Researcher: The target is the immunity protein Imm1 from Paenibacillus: MIKSISIDAWNGATFKEEIVVNPTWTDTLSILRKLDGDKFTLVFFEVSDTDSALVGGGPEYFIVSITIDDSIYTLMNDKQGNSEIPLVAGGQLGNYCDNICIELIPMLEVIRYFYETGKLLELHKWKQE

The starting nanobody, numbered sequentially along the chain, is: EVQLVESGGRLVRTGGSLRLSCAASGFTSRILIMGWFRQAPGKEREVVAAILVRIDQTTHASFVKGRFTISRDNAKNTVYLQMNSLKPEDTAVYYCAAAFNPYAKEPEDYDYWGQGTQVTVSS

Folding the sequences together gives this model.
Amino acid sequence: MIKSISIDAWNGATFKEEIVVNPTWTDTLSILRKLDGDKFTLVFFEVSDTDSALVGGGPEYFIVSITIDDSIYTLMNDKQGNSEIPLVAGGQLGNYCDNICIELIPMLEVIRYFYETGKLLELHKWKQE
Amino acid sequence: EVQLVESGGRLVRTGGSLRLSCAASGFTSRILIMGWFRQAPGKEREVVAAILVRIDQTTHASFVKGRFTISRDNAKNTVYLQMNSLKPEDTAVYYCAAAFNPYAKEPEDYDYWGQGTQVTVSS
């Protein structure tokens, strides 16, 4: 059960955190679709002391990290990892291997499954960190 | 609770290099940001670099940009500060800190602190 979702909202060098407690899926979807790699760059899902998720980036590519029972998993696509994509997460520009840069639909699929079940959607590839 | 143990501080000459380490233990999956801070005598504690540990997003203070690099060992819950082209003004106690807030920026946003390691840069 998701306790809260938060998202950053940047204005230049400062930001404020927007939080929704006990979010519905409609709340969750609305928040995730805000990610634009500029004003809104990082969503944090709090579930418990051992379970959480992060989605960073946007508007086209995202980094997805899910933690279950203290184990950290990064969502992967089918690319070779031969190039990097610049993404802004937490208000900071970084370069990420293309094989962890996830498009919108796969991101929403795995987050919805996590929201509903608390588990990884194992149809997708995950790297345990 | 989280425990942080720094190591690697020592005396180095101007222009030298040094690598600091910080090992985290305890509730490490709750850590979202780790950072390096420093405090010179008579000065306020200031952020040097930080890393959002789950996605390796890093920031560096403008006064160290290009000279210092924060990094993380994915397997060991350890962060590093590689310090190059050291200057006497880099002399300070360097602290490792950890936060459960993914948006932490200021010292008061950090929940756990190490005891510090002394770096001294001589001319």

Modeller: All structures and binding outcomes here are computed rather than measured.

Researcher: The first round is p.Gln57Tyr. Binder Gln57, in CDR2, rests on target Gln92 and hydrogen-bonds to Tyr96 and the backbone of Ala89 and Gln92. Would the mutation be worth keeping?

Modeller: No, predicted binding declines sharply, and no reliable bound arrangement emerges. A tyrosine ring probably cannot reproduce the hydrogen bonds of glutamine's amide.

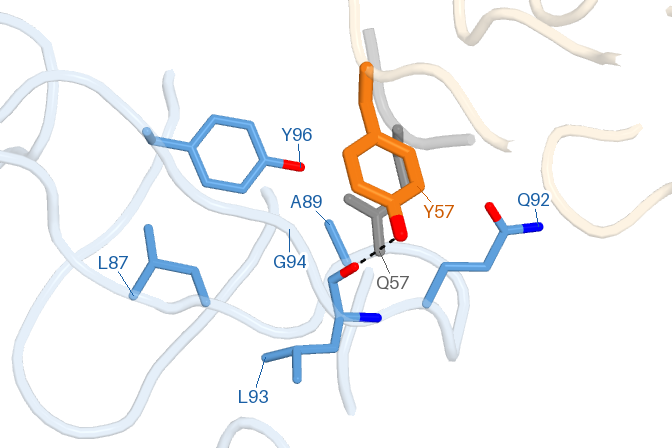
Binder p.Gln57Tyr, with the old side chain gray, the new one orange, and target residues including Ala89, Gln92 and Tyr96 blue. The close-ups each come from a single predicted structure, whose polar contacts are dashed; the text follows the consensus of the predictions, so the two can differ.

Researcher: Binder Leu52, in CDR2, lies against target Leu42. Would p.Leu52Ile make a stronger or weaker binder?

Modeller: Neither; predicted binding is comparable, so the parent sequence stays. Isoleucine only grazes target Leu42, Leu54 and Gly90, while binder Pro102 gains contact with target Leu54. These small hydrophobic shifts may balance out.

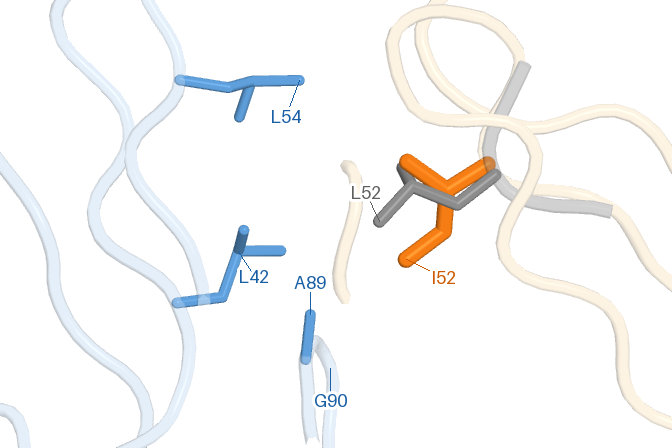
Binder p.Leu52Ile with target Leu42, Leu54 and Gly90.

Researcher: Say we introduce p.Gln57Met, replacing the binder amide that bonds to target Ala89, Gln92 and Tyr96. Gain, loss or no real change?

Modeller: A large predicted loss, with no dependable placement on the target. Methionine is close to glutamine in size, which suggests that this site needs hydrogen bonding as well as fit.

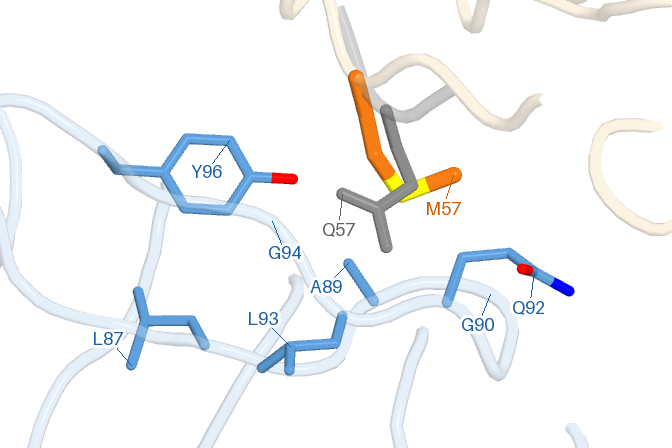
Binder p.Gln57Met with target Ala89, Gln92 and Tyr96.

Researcher: Next come p.Ser29Gly, p.Arg30Trp and p.Pro102Ala together. In CDR1, Ser29 hydrogen-bonds to target Asp70 and Arg30 forms a salt bridge with target Asp49; in CDR3, Pro102 sits on target Phe44. Is this version better than the parent sequence?

Modeller: No, it is predicted to be far poorer, and its position is uncertain. Losing polar partners for the acidic target loops could matter, but the mutations cannot be judged separately.

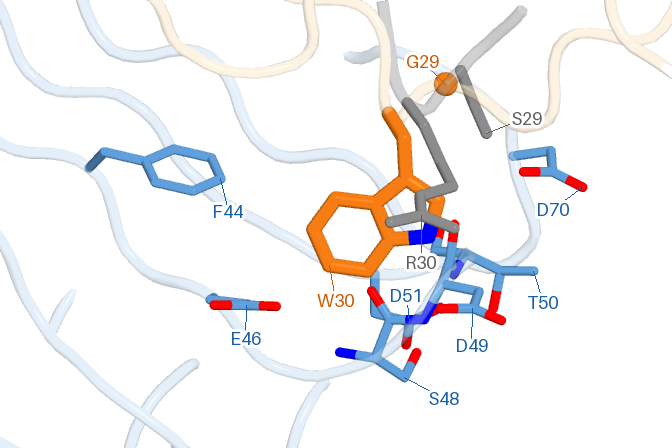
Binder p.Arg30Trp and p.Ser29Gly, laid onto the earlier design's pose, with target Glu46, Asp49 and Asp70.

Researcher: Binder Leu32, in CDR1, contacts target Phe44. How does p.Leu32Gln affect affinity?

Modeller: Predicted affinity increases greatly, and this becomes the parent sequence. Glutamine keeps the Phe44 contact and hydrogen-bonds to target Ser52. Elsewhere, binder Asn101 gains a hydrogen bond to target Glu17, and binder Pro102 and Tyr103 settle against target Leu54 and Phe44 respectively, though binder Arg54 loses its bond to target Thr67. A polar tip probably suits this partly polar strand surface and may help seat CDR3.

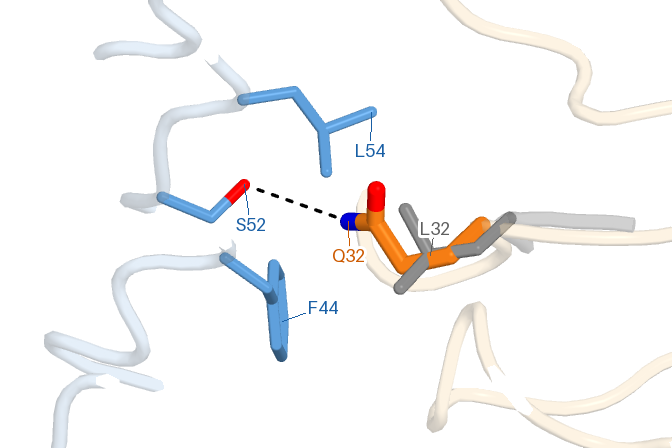
Binder p.Leu32Gln with target Phe44, Ser52 and Leu54.

Researcher: Binder Val53, in CDR2, has no lasting target contact. Would p.Val53Ile be worth adopting?

Modeller: Not especially; predicted binding barely changes, and valine stays. Isoleucine makes no steady contact either. The bond from binder Gln32 to target Ser52 disappears, so that bond alone probably does not explain glutamine's advantage.

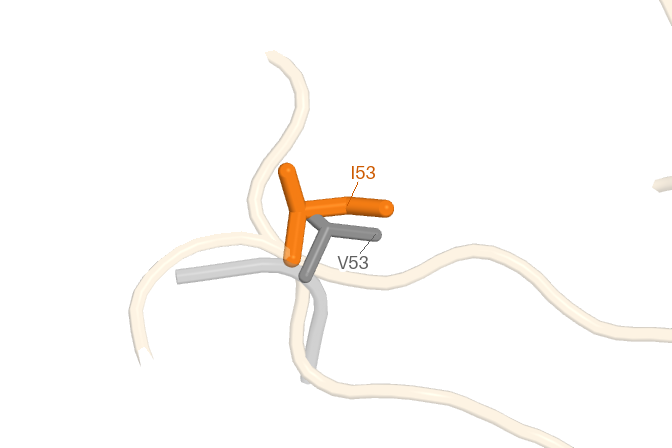
Binder p.Val53Ile, with no target residue close enough to draw.

Researcher: Binder Ser29 bonds to target Asp70, binder Arg30 pairs with target Glu46 and Asp49, and binder Gln32 meets target Phe44 and Ser52. With p.Ser29Arg, p.Arg30Asn and p.Gln32Leu, is binding stronger or weaker?

Modeller: Much weaker in the prediction, with no convincing complex. The set undoes the favorable glutamine and removes the charge at position 30; both plausibly contribute.

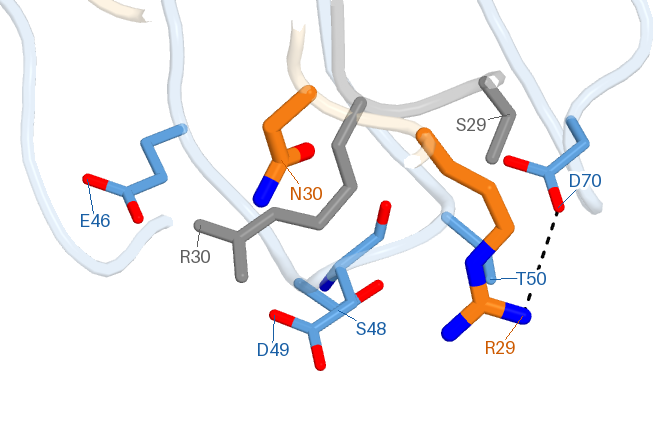
Binder p.Ser29Arg and p.Arg30Asn with target Glu46, Asp49 and Asp70.

Researcher: Binder Arg54, in CDR2, leans on target Leu54 and Ile72. Say we make p.Arg54Thr: gain, loss or no real change?

Modeller: No real change is predicted, so it is not carried forward. Threonine retains the contact with target Ile72, while binder Leu52 loses target Leu42. Arginine's length and charge appear dispensable here.

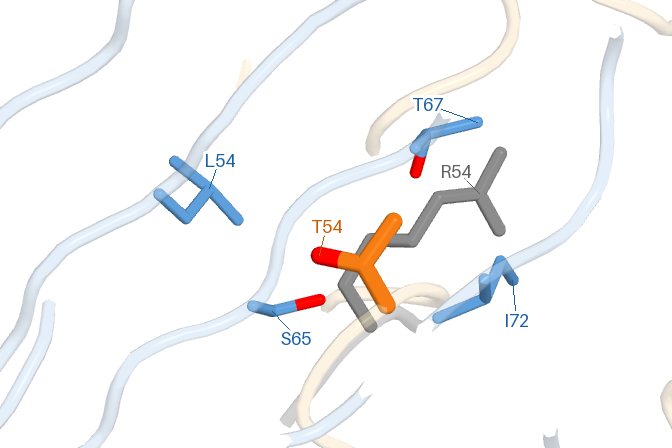
Binder p.Arg54Thr with target Leu54, Ser65, Thr67 and Ile72.

Researcher: Binder Ser29 touches and hydrogen-bonds to target Asp70. Is the p.Ser29Lys version better than the parent sequence?

Modeller: No, it is predicted to bind less well. Lysine still touches Asp70 but forms neither the hydrogen bond nor a salt bridge. A short, well-placed hydroxyl seems more useful here than an opposite charge on a long chain.

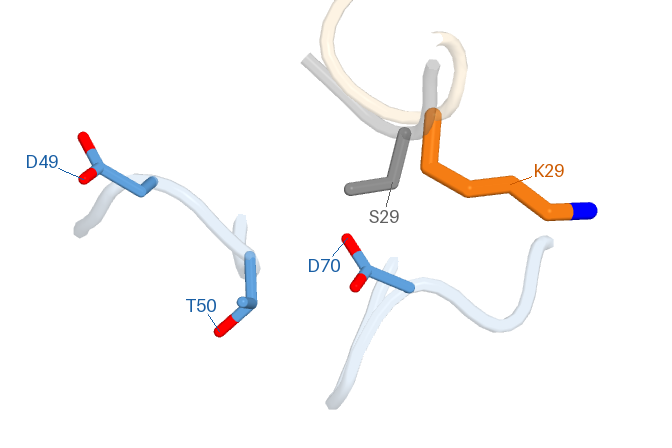
Binder p.Ser29Lys with target Asp49, Thr50 and Asp70.

Researcher: Evaluate p.Gln32Gly, at the binder residue that lies on target Phe44 and bonds to target Ser52.

Modeller: Computed affinity decreases steeply, and the binding geometry is unresolved. Glycine has no side chain to offer either packing or a polar tip, and it may also loosen the loop.

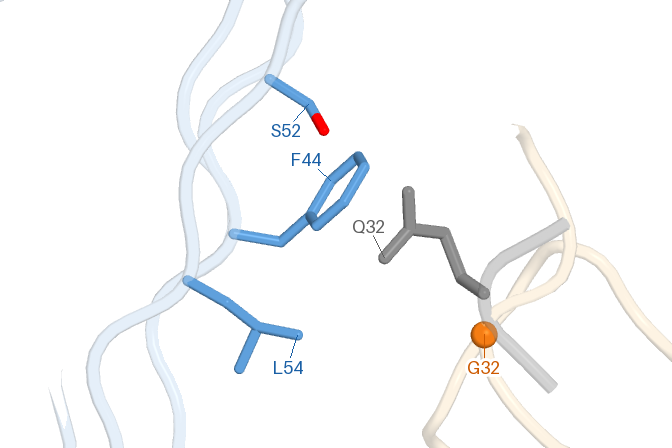
Binder p.Gln32Gly with target Phe44, Ser52 and Leu54.

Researcher: Binder Tyr103, in CDR3, nestles among target Ser6, Ile7, Asp8, Phe15, Glu17, Leu42 and Phe44, hydrogen-bonding to Ser6 and the strand backbones. Would p.Tyr103Leu be worth keeping?

Modeller: Not especially; predicted binding hardly moves, and tyrosine stays. Leucine loses the hydrogen bonds and target Leu42 and Phe44, but keeps the other packing. Binder Arg30 also trades its salt bridges with target Glu46 and Asp49 for one with Asp70. Filling the site may matter more than tyrosine's bonds, or the CDR1 shift may compensate.

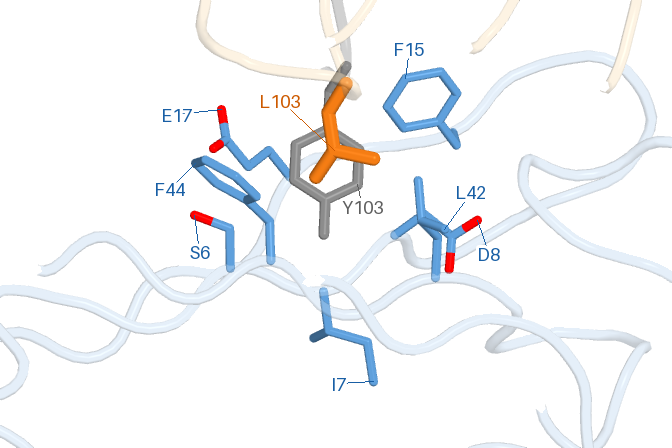
Binder p.Tyr103Leu with target Ser6, Phe15, Glu17, Leu42 and Phe44.

Researcher: Now take p.Leu52Ile, p.Arg54Leu and p.Tyr103Ala. Binder Leu52 touches target Leu42, binder Arg54 touches target Leu54 and Ile72, and binder Tyr103 fills that same strand site. Stronger or weaker?

Modeller: Far weaker, as modelled, with no trustworthy pose. Alanine would probably leave tyrosine's site empty, and p.Leu52Ile alone is neutral in the starting design, but this round isolates no cause.

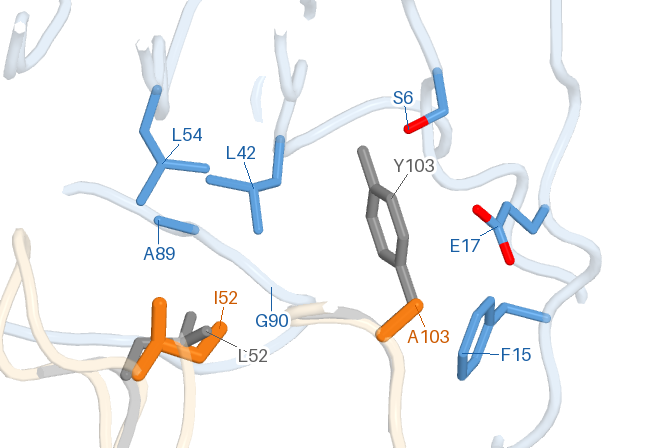
Binder p.Tyr103Ala and p.Leu52Ile, laid onto the earlier design's pose, with target Phe15, Leu42 and Leu54.

Researcher: Binder Gln32 contacts target Phe44 and Ser52. In CDR3, Phe100 brushes target Phe44 and Lys105 bonds to the backbone of target Ala13. Do p.Gln32Arg, p.Phe100Trp and p.Lys105Arg together bring a gain, a loss or no real change?

Modeller: A large predicted loss, and the binder cannot be placed reliably. All three side chains grow, so crowding is plausible, especially around target Phe44, though their shares are unknown.

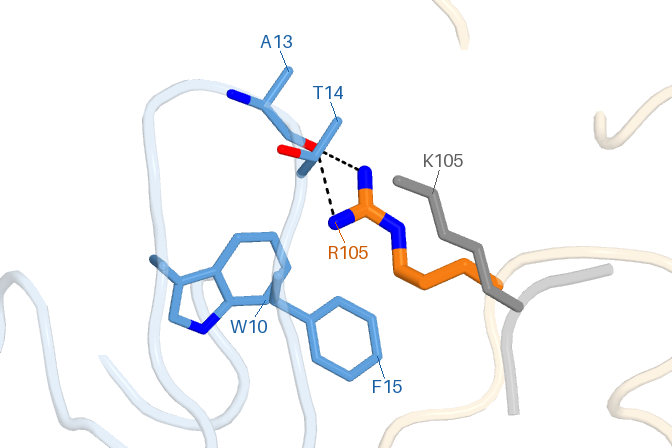
Binder p.Lys105Arg with target Trp10, Ala13 and Phe15.

Researcher: With p.Arg54Asn replacing the binder arginine that rests on target Leu54 and Ile72, is the result better than the parent sequence?

Modeller: Yes, it is the better predicted binder and becomes the parent sequence. Asparagine keeps target Ile72, hydrogen-bonds to target Thr67, and bonds through its own backbone to target Ser65. A compact residue may let the loop settle against the strand, although threonine's neutral result suggests that shortening is not sufficient.

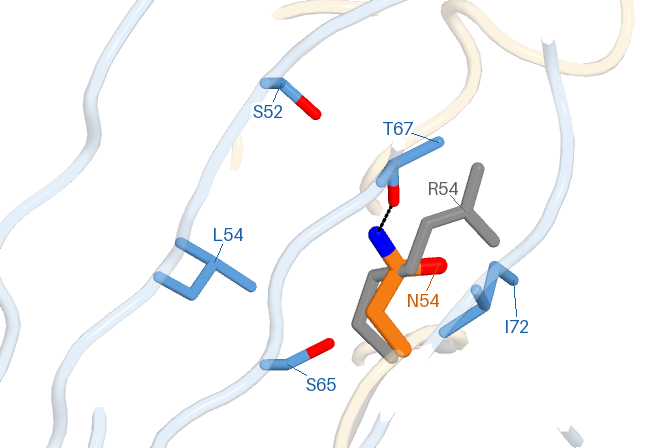
Binder p.Arg54Asn with target Leu54, Ser65, Thr67 and Ile72.

Researcher: Evaluate p.Val53Ile, p.Asn54Ala and p.Asn101Ser together. Binder Val53 has no steady partner, binder Asn54 meets target Ser65, Thr67 and Ile72, and binder Asn101, in CDR3, bonds to target Glu17.

Modeller: Predicted affinity increases, and all three enter the parent sequence. Binder Ile53 skims target Ile72, binder Ala54 lies on target Leu54 and keeps the backbone bond to Ser65, and binder Ser101 has no lasting contact. Binder Ser29 and Leu52 gain packing on target Thr50 and Leu54 respectively. A closer fit may outweigh the lost hydrogen bonds, but no single mutation can be credited.

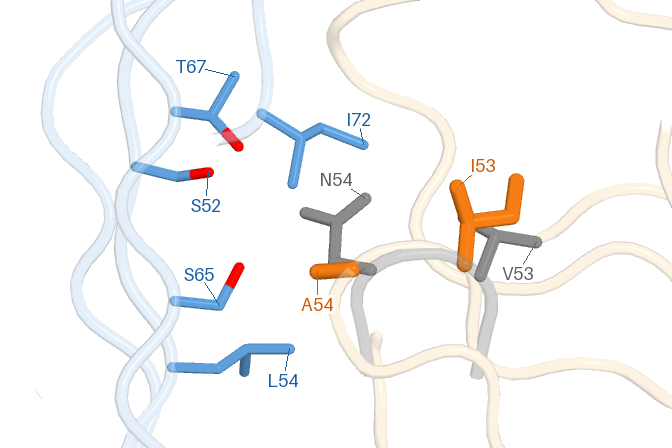
Binder p.Asn54Ala and p.Val53Ile with target Leu54, Ser65, Thr67 and Ile72.

Researcher: Binder Ala54 now touches target Leu54 and bonds to target Ser65. Would p.Ala54Tyr be worth adopting?

Modeller: No, predicted binding declines greatly. Tyrosine reaches target Leu54 and Ile72, but the backbone bond disappears, as does the newly gained packing of binder Ser29 and Leu52. The rigid ring probably props the binder away from the surface.

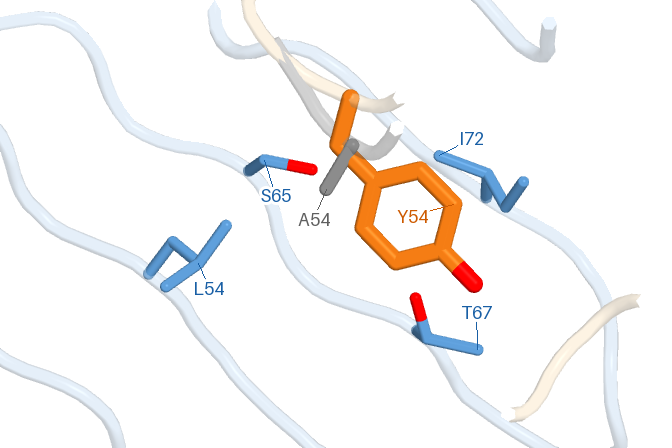
Binder p.Ala54Tyr with target Leu54, Ser65, Thr67 and Ile72.

Researcher: Binder Pro102 sits against target Phe44 and Leu54. Would p.Pro102Tyr bind more strongly or more weakly?

Modeller: Much more weakly, by prediction, with no well-defined complex. Tyrosine is probably too large for this hydrophobic spot, and it gives up proline's restraint on CDR3.

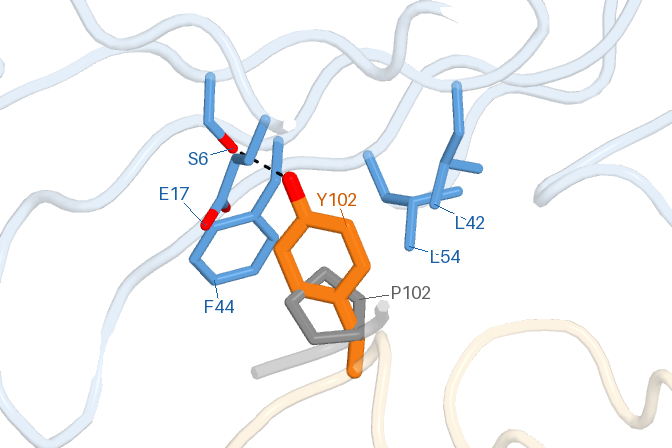
Binder p.Pro102Tyr with target Leu42, Phe44 and Leu54.

Researcher: Which design ranks best overall?

Modeller: The one carrying p.Leu32Gln, p.Val53Ile, p.Arg54Ala and p.Asn101Ser relative to the start. It has a confidently modelled interface and is predicted to bind far better than the starting nanobody: EVQLVESGGRLVRTGGSLRLSCAASGFTSRIQIMGWFRQAPGKEREVVAAILIAIDQTTHASFVKGRFTISRDNAKNTVYLQMNSLKPEDTAVYYCAAAFSPYAKEPEDYDYWGQGTQVTVSS

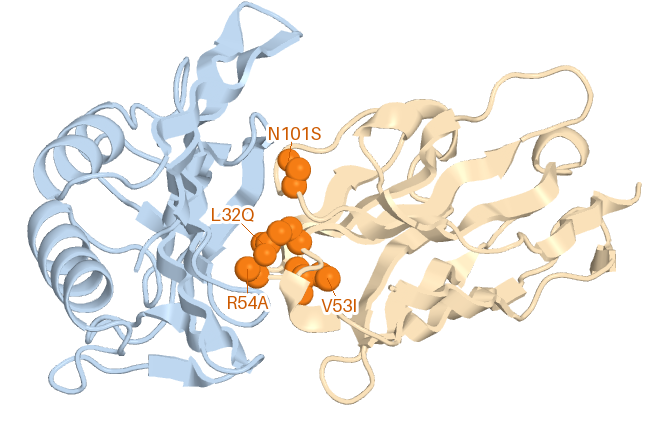
The final complex, with the target pale blue, the binder pale orange, and side chains that differ from the start as orange spheres.

Researcher: What does this target want from a binder?

Modeller: The predictions favor glutamine at binder position 32, against target Phe44, although its bond to target Ser52 is absent from the final model. They also favor glutamine at binder position 57, bonding to target Ala89, Gln92 and Tyr96. The acidic patch suits binder Ser29 at target Asp70 and probably binder Arg30 at target Glu46 and Asp49, though that arginine is never changed alone.

Across the strands, they favor close hydrophobic packing from the binder: an aliphatic residue at 52, proline at 102, and tyrosine or leucine at 103. Binder position 54 does best with a compact residue whose backbone reaches target Ser65. Binder Ile55, Thr59 and Lys105 add contacts, but their individual importance is untested.

The predictions argue against tyrosine at binder positions 54, 57 and 102, methionine at 57, glycine at 32 and lysine at 29.